# Substitutions in a nanobody against an ArsR family regulator

The target, an ArsR family transcriptional regulator (or one domain of it) from Candidatus Lokiarchaeota: MAKLKKWNSIPVENEIISILVKNRGEMLTSDLLRQLSNKYQDFTRTDLDQALFKLEVRSFIFVVSIKKDVSKVEINPRGNFSHQIMAEIRKFTH

The starting nanobody: QVQLVESGGGLVQAEGSLRLSCLVSGDGFSRYSVGWYRQAPGKQREFVARIPSFDRKEYADSVRGRFTISKDNSKKTLYLQMGSLQPEDTAVYYCRLFSRDGYWGQGTQVTVSS

Backbone model:
């Protein structure tokens, strides 16, 4: 059986930011994983964690532990996003 | 309010070792990722190492295998054990709490002589 990774043809970091913006800047990591897994074949938790690491180090997002085994992703409104993305972020940060 | 105070910097010879500490006051140490950045003169601040809230420790490629990050939640203290130090590791080292408010420490100078 061939293992084509359809999500590899798309910048997943940008997809994560788009999903967060549509959800007013925050989501549980489990919900984010579910949405990405429903949309892309072969997308795993490991893939999500690697993408979140890249985004967090560059200050685009933060991952926050709420309680044991429950975390959320928060968009950083001070991140150096494109003008178009910043306009969307401003709709829910004030 | 959160404050981060780095310590343990200094002058060390090449191939030497140094241990940095960062004391975090206030809330958030256990809930957010914590890590180290550094800034050499004339360069942008760069990532060094991180203990994420959700995954395993991560290191910049330039320090992997030489530096070890760790923390003690009871003391609210983050550590960086630096080994096999080289002159290019010379920088001000900053502690960071990865939160929405973006907390940083004041930095501690590390100077590695050849």
């Amino acid at each position: 059986m061939a293992k084509l990774k359809k999500w590899n043809s798309i910048p997943v970091e940008n997809e994560i930011i788009s999903i967060l913006v549509k959800n007013r800047g925050e989501m549980l990591t489990s919900d984010l994983l579910r949405q990405l897994s429903n949309k892309y074949q072969d997308f795993t938790r490991t893939d999500l964690d690697q993408a979140l690491f890249k985004l967090e180090v560059r200050s685009f997002i933060f991952v926050v532990s709420i309680k044991k085994d429950v975390s959320k992703v928060e968009i950083n409104p001070r991140g150096n996003f494109s003008h178009q993305i910043m306009a969307e972020i401003r709709k829910f940060t004030h | 309010q959160v404050q981060l105070v780095e310590s343990g910097g200094g002058l060390v010879q090449a191939e030497g070792s140094l241990r940095l500490s960062c004391l975090v006051s206030g809330d958030g140490f256990s809930r957010y990722s914590v890590g180290w950045y550094r800034q050499a003169p004339g360069k942008q601040r760069e990532f060094v190492a991180r203990i994420p809230s959700f995954d395993r420790k991560e290191y910049a490629d330039s320090v992997r295998g030489r530096f070890t990050i760790s923390k003690d939640n009871s003391k609210k203290t983050l550590y960086l054990q630096m080994g096999s130090l080289q002159p290019e590791d010379t920088a001000v080292y900053y502690c960071r709490l990865f939160s929405r408010d973006g907390y940083w420490g004041q930095g501690t100078q590390v100077t590695v002589s050849s």

The modelled site spanned the target's helical residues D49, F53, E56, V57 and F92, strand residues E26, F62 to I66, E74 and I75, and loop residues R24, G25 and P77. Numbering ran sequentially along each chain, without an antibody scheme. All structures and effects were computed, and none was confirmed by experiment.

## CDR2 and the target's helix

The starting nanobody could not be placed reliably, so its contacts were unknown. The first variant changed P to L at position 52 and S to T at position 53. Together these were predicted to yield a much tighter binder. The binder's L52 lay against target E56 and V57, while its T53 hydrogen-bonded to E56 and touched V63. Added nonpolar surface and release from proline's backbone constraint may both have helped. Both substitutions were carried forward.

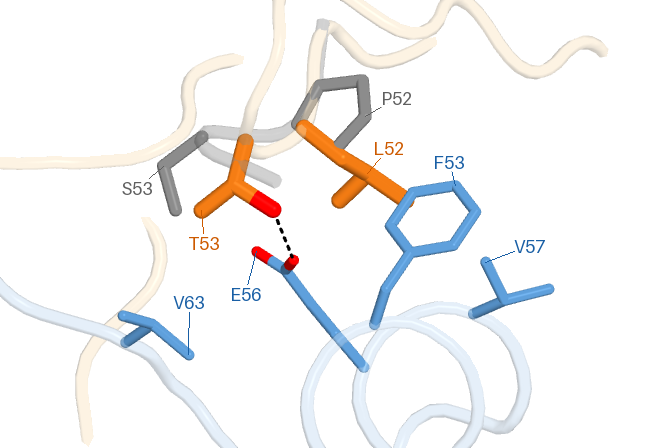
P to L at position 52 and S to T at position 53 near target E56, V57 and V63, with old side chains gray, new ones orange and target residues blue. These views use one predicted model apiece and draw its polar contacts as dashes; the description keeps to bonds found in a majority of the models.

Next came K to T at position 57, which had no stable contact, and E to V at position 58, which had touched target V57. This variant was expected to bind far more weakly than the best design so far. It had no dependable pose, a loss the sparse original contacts did not explain.

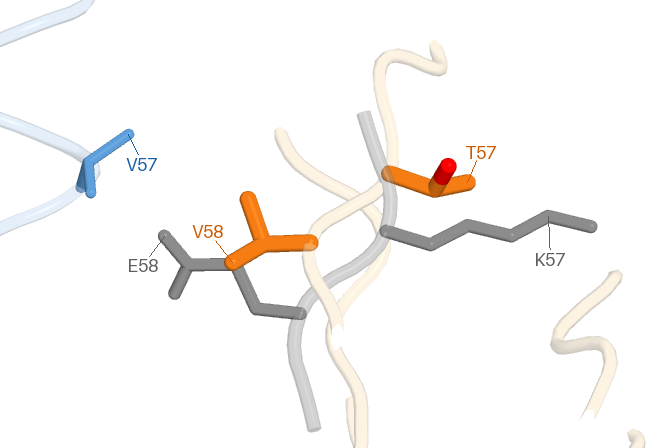
K to T at position 57 and E to V at position 58, with target V57.

K to T at position 57 was then paired with F to A at position 54, whose ring had rested on target D49. Predicted binding weakened. Neither new residue held a steady contact, and alanine was probably too short to replace the ring.

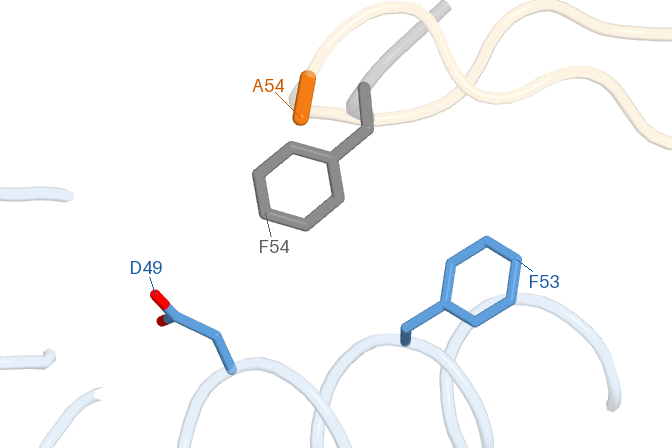
F to A at position 54, with target D49 and F53.

## CDR1, CDR3 and the target's strands

S to Q at position 30 accompanied R to F at position 100. The serine had grazed target S65. The arginine had lain against target F62, E74 and P77, hydrogen-bonding to the G25 backbone and, through its own backbone, to E74. The variant was predicted to attach far less firmly, and its placement became uncertain. Phenylalanine could not donate a side-chain hydrogen bond, one possible cause.

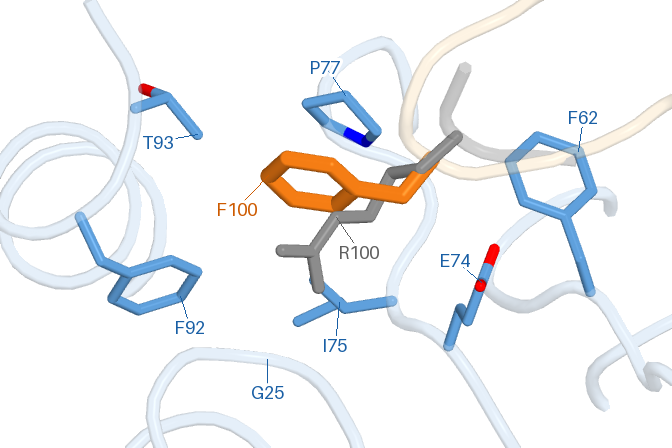
R to F at position 100, with target G25, F62, E74 and P77.

Another variant combined Y to E at position 32, R to K at position 96 and F to E at position 98. Y32 had contacted target V64, F98 had met target F62, and R96 had brushed that same ring. Predicted affinity fell sharply, and no reliable pose remained. Putting carboxylates in place of aromatic rings probably suited this hydrophobic patch poorly.

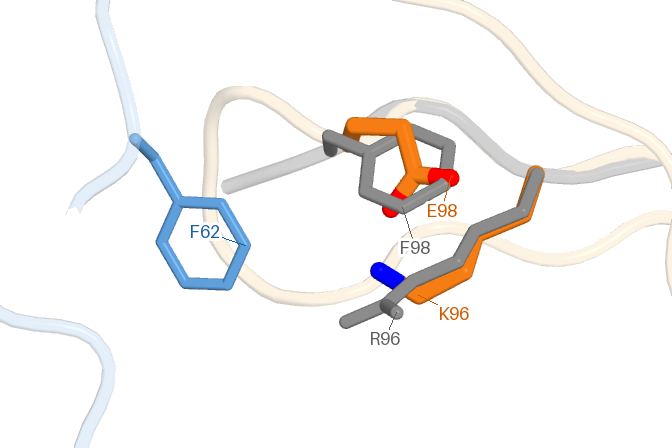
F to E at position 98 and R to K at position 96, overlaid on the earlier pose beside target F62.

R to V at position 31 came with S to V at position 99. R31 had touched target V64 and hydrogen-bonded to the S65 backbone through both main chain and side chain, while S99 had skimmed target F62, V64 and E74. The modelled interaction suffered greatly, leaving the pose unresolved. Valine lacked arginine's reach and donor groups, and might also have crowded position 99.

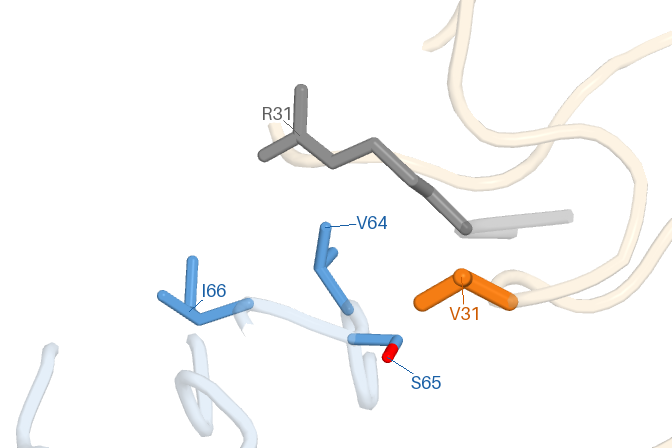
R to V at position 31, overlaid on the earlier pose beside target V64, S65 and I66.

## Around the target's E56 and V57

The next substitutions were S to V at position 30, S to D at position 33 and R to N at position 50. S30 had grazed target S65, S33 had hydrogen-bonded to target E56, and R50 had bonded to the backbone of target E56 and V57. The combination yielded a much looser predicted binder with no settled pose. Repulsion between the new aspartate and E56 was a plausible contributor.

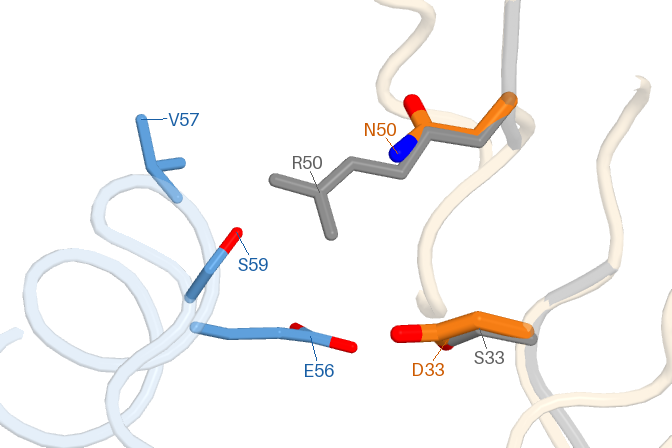
S to D at position 33 and R to N at position 50, overlaid on the earlier pose beside target E56 and V57.

E to M at position 58, next to target V57, was combined with R to Y at position 100, which had bridged target G25, F62, E74 and P77. This variant was expected to bind more weakly. The pose shifted: M58 met target D49, Q50 and F53, while Y100 bonded to E74 and touched F62, N76 and P77. The gains apparently did not offset lost hydrogen bonds to the target backbone at G25, V57 and S65.

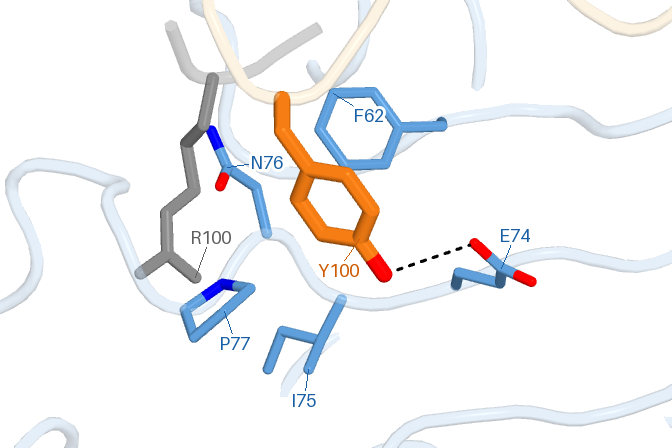
R to Y at position 100, with the old binder overlaid on the new pose near target F62, E74, N76 and P77.

R to Y at position 100 recurred with R to S at position 31 and L to Y at position 52. The arginines had bonded to the target backbone at G25 and S65, and the leucine had covered target E56 and V57. Predicted binding weakened severely, with no trustworthy placement. Since Y100 had allowed a pose before, the shorter S31 or bulkier Y52 may have added to the damage.

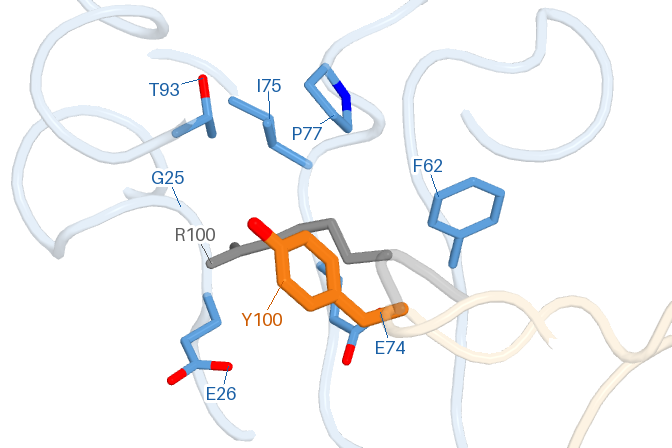
R to Y at position 100, overlaid on the earlier pose beside target G25, F62, E74 and P77.

Then came F to L at position 29, R to S at position 50 and E to V at position 58. F29 had made no steady contact, R50 had bonded to the backbone of target E56 and V57, and E58 had touched target V57. The variant was predicted to attach far more firmly. L29 and S50 made no lasting contact and V58 only brushed V57. The binder's T53 gained a backbone hydrogen bond to E56, while its R31 left V64. Smaller side chains perhaps let CDR2 settle closer, though no single substitution could be credited. All three were kept in the new best design so far.

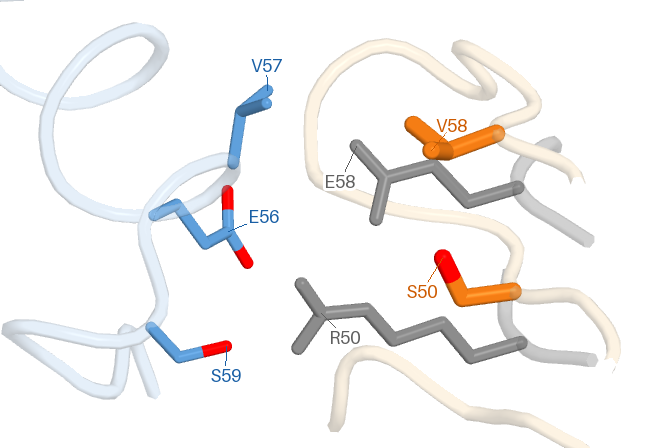
R to S at position 50 and E to V at position 58, with target E56, V57 and S59.

## The target's S65 and the helix face

R to Q at position 31 was joined by V to T at position 58 and S to Y at position 99. R31 had bonded to target S65, V58 had grazed target V57, and S99 had lightly met target F62, V64 and E74. Computed affinity dropped steeply, and the pose became indeterminate. Glutamine's shorter reach or tyrosine's bulk could have been responsible.

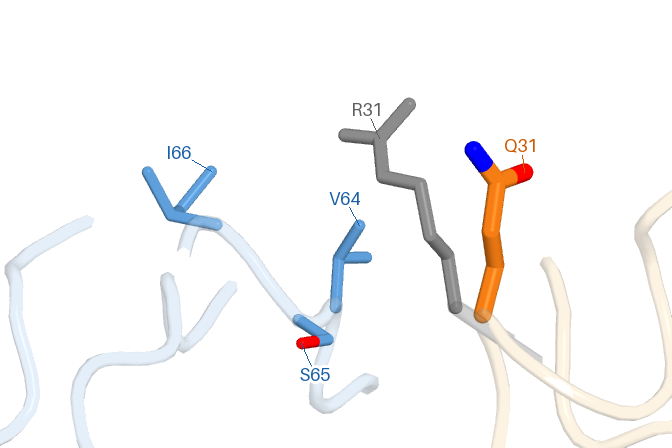
R to Q at position 31, with target V64, S65 and I66.

Another variant carried R to Y at position 31, L to I at position 52 and F to Y at position 54. The old residues had met, respectively, target S65, the target's F53, E56 and V57, and target D49. The predicted interaction suffered. I52 kept leucine's partners and Y54 added a hydrogen bond to D49. However, Y31 retained only the main-chain bond to S65, and the binder's T53 lost its backbone bond to E56. These losses seemingly outweighed the gain.

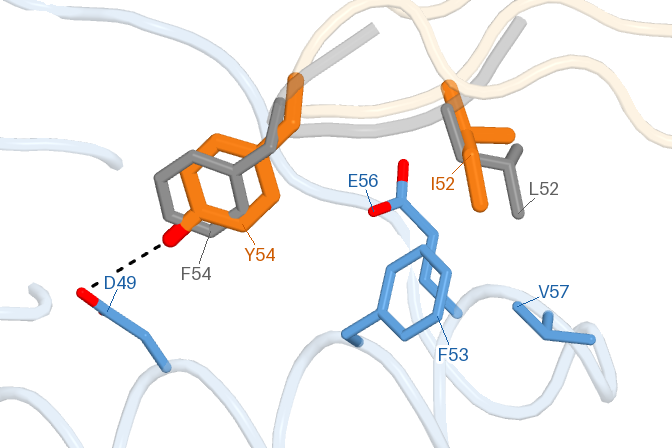
L to I at position 52 and F to Y at position 54, with target D49, F53, E56 and V57.

R to P at position 31, the partner of target S65, was paired with L to Y at position 52, which had rested on target F53, E56 and V57. The pair was predicted to give a much looser binder, and no credible pose emerged. Proline had no backbone NH to donate, and tyrosine may again have been too large against the helix.

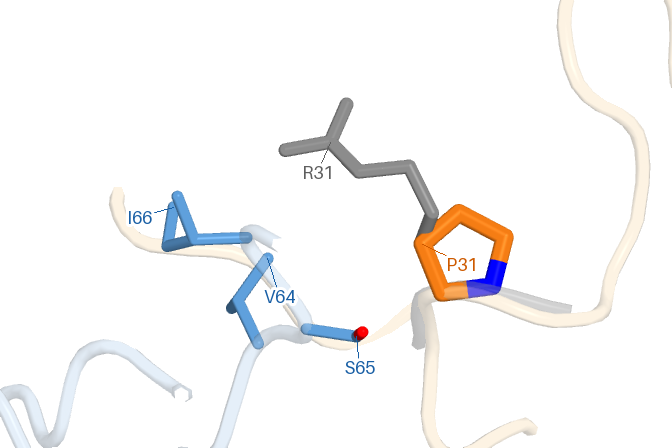
R to P at position 31, overlaid on the earlier pose beside target V64, S65 and I66.

## Around the target's F53 and F62

F to L at position 54, R to K at position 56 and F to G at position 98 replaced residues that had lain on target D49, F53 and F62, respectively. The variant was expected to bind far more weakly. It could not be placed reliably, perhaps because glycine left F62 without its aromatic partner.

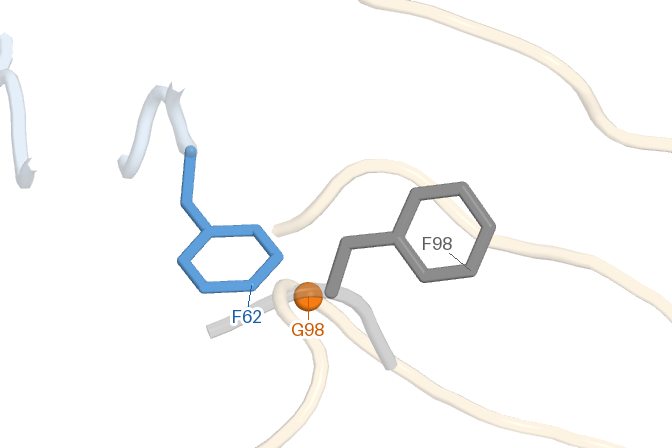
F to G at position 98, overlaid on the earlier pose beside target F62.

F to Y at position 54, against target D49, returned with S to D at position 99, which had skimmed target F62, V64 and E74. Predicted binding weakened greatly. Y54 still touched D49 and D99 grazed F62, but the pose moved. The binder's L52 left E56 and V57, and its R31 lost the side-chain bond to S65, despite new contacts at target F53 and S71. Aspartate near E74 may have driven the shift.

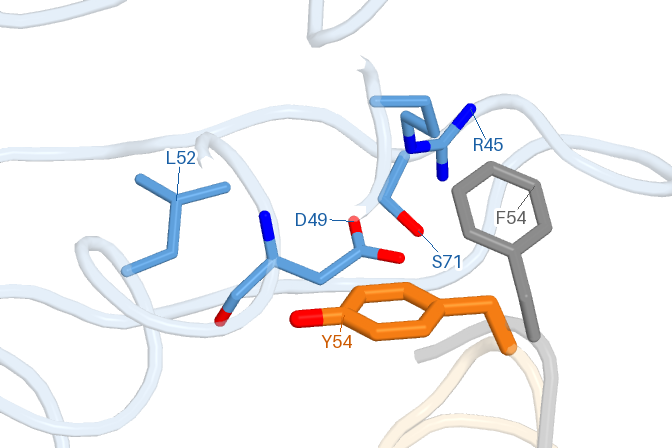
F to Y at position 54, with the old binder overlaid on the new pose near target R45, D49, L52 and S71.

R to F at position 31, S to M at position 99 and R to H at position 100 came together. The arginines had bonded to target S65, G25 and E74, and the serine had brushed target F62, V64 and E74. The variant was predicted to attach much less firmly and lacked a dependable pose. Neither ring was likely to reproduce arginine's long-reaching hydrogen bonds.

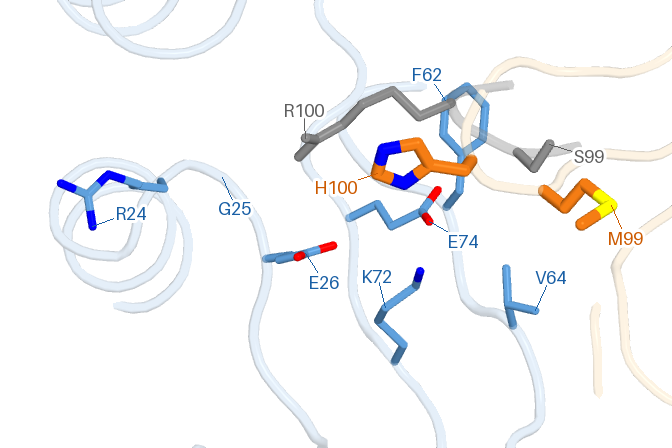
S to M at position 99 and R to H at position 100, overlaid on the earlier pose beside target G25, F62, V64 and E74.

S to R at position 33, which had bonded to target E56, was combined with R to W at position 56, which had lain on target F53. Predicted affinity fell sharply, with no well-defined pose. Although arginine complemented E56 in charge, it may not have fitted serine's space, and tryptophan added further bulk.

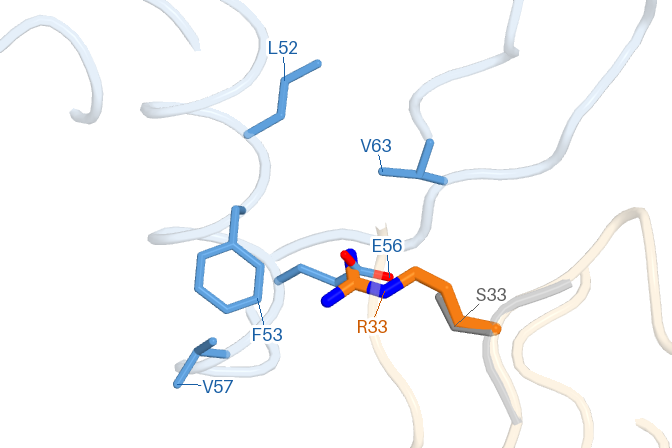
S to R at position 33, overlaid on the earlier pose beside target F53, E56, V57 and V63.

## What the predictions favored

The best design overall carried L29, S50, L52, T53 and V58. It was predicted to bind far better than the start, with moderate confidence in its interface.

Its sequence: QVQLVESGGGLVQAEGSLRLSCLVSGDGLSRYSVGWYRQAPGKQREFVASILTFDRKVYADSVRGRFTISKDNSKKTLYLQMGSLQPEDTAVYYCRLFSRDGYWGQGTQVTVSS

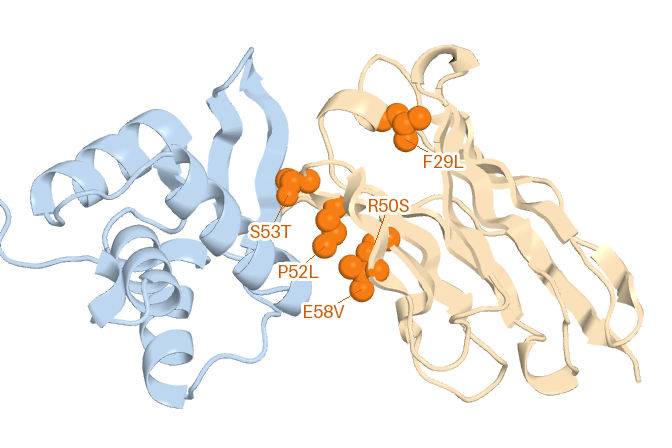
The final complex, with the target pale blue, the binder pale orange and side chains that differ from the start as orange spheres.

At the target's helix, the predictions favored small hydroxyl residues at binder positions 33 and 53 for hydrogen bonding to E56, and leucine at 52 against F53, E56 and V57. The binder's F54 and R56 covered target D49 and F53, and compact residues at 50 and 58 accompanied a large predicted gain.

Along the strands and adjoining loop, they favored aromatic rings at binder positions 32 and 98 over target V64 and F62. Arginines at 31 and 100 reached the target backbone at S65 and G25, with R100 also engaging F62, E74 and P77.

They disfavored variants that replaced those arginines or rings, put charge at 33, enlarged S99 or placed tyrosine at 52. Because every variant combined substitutions, these preferences remained inferences.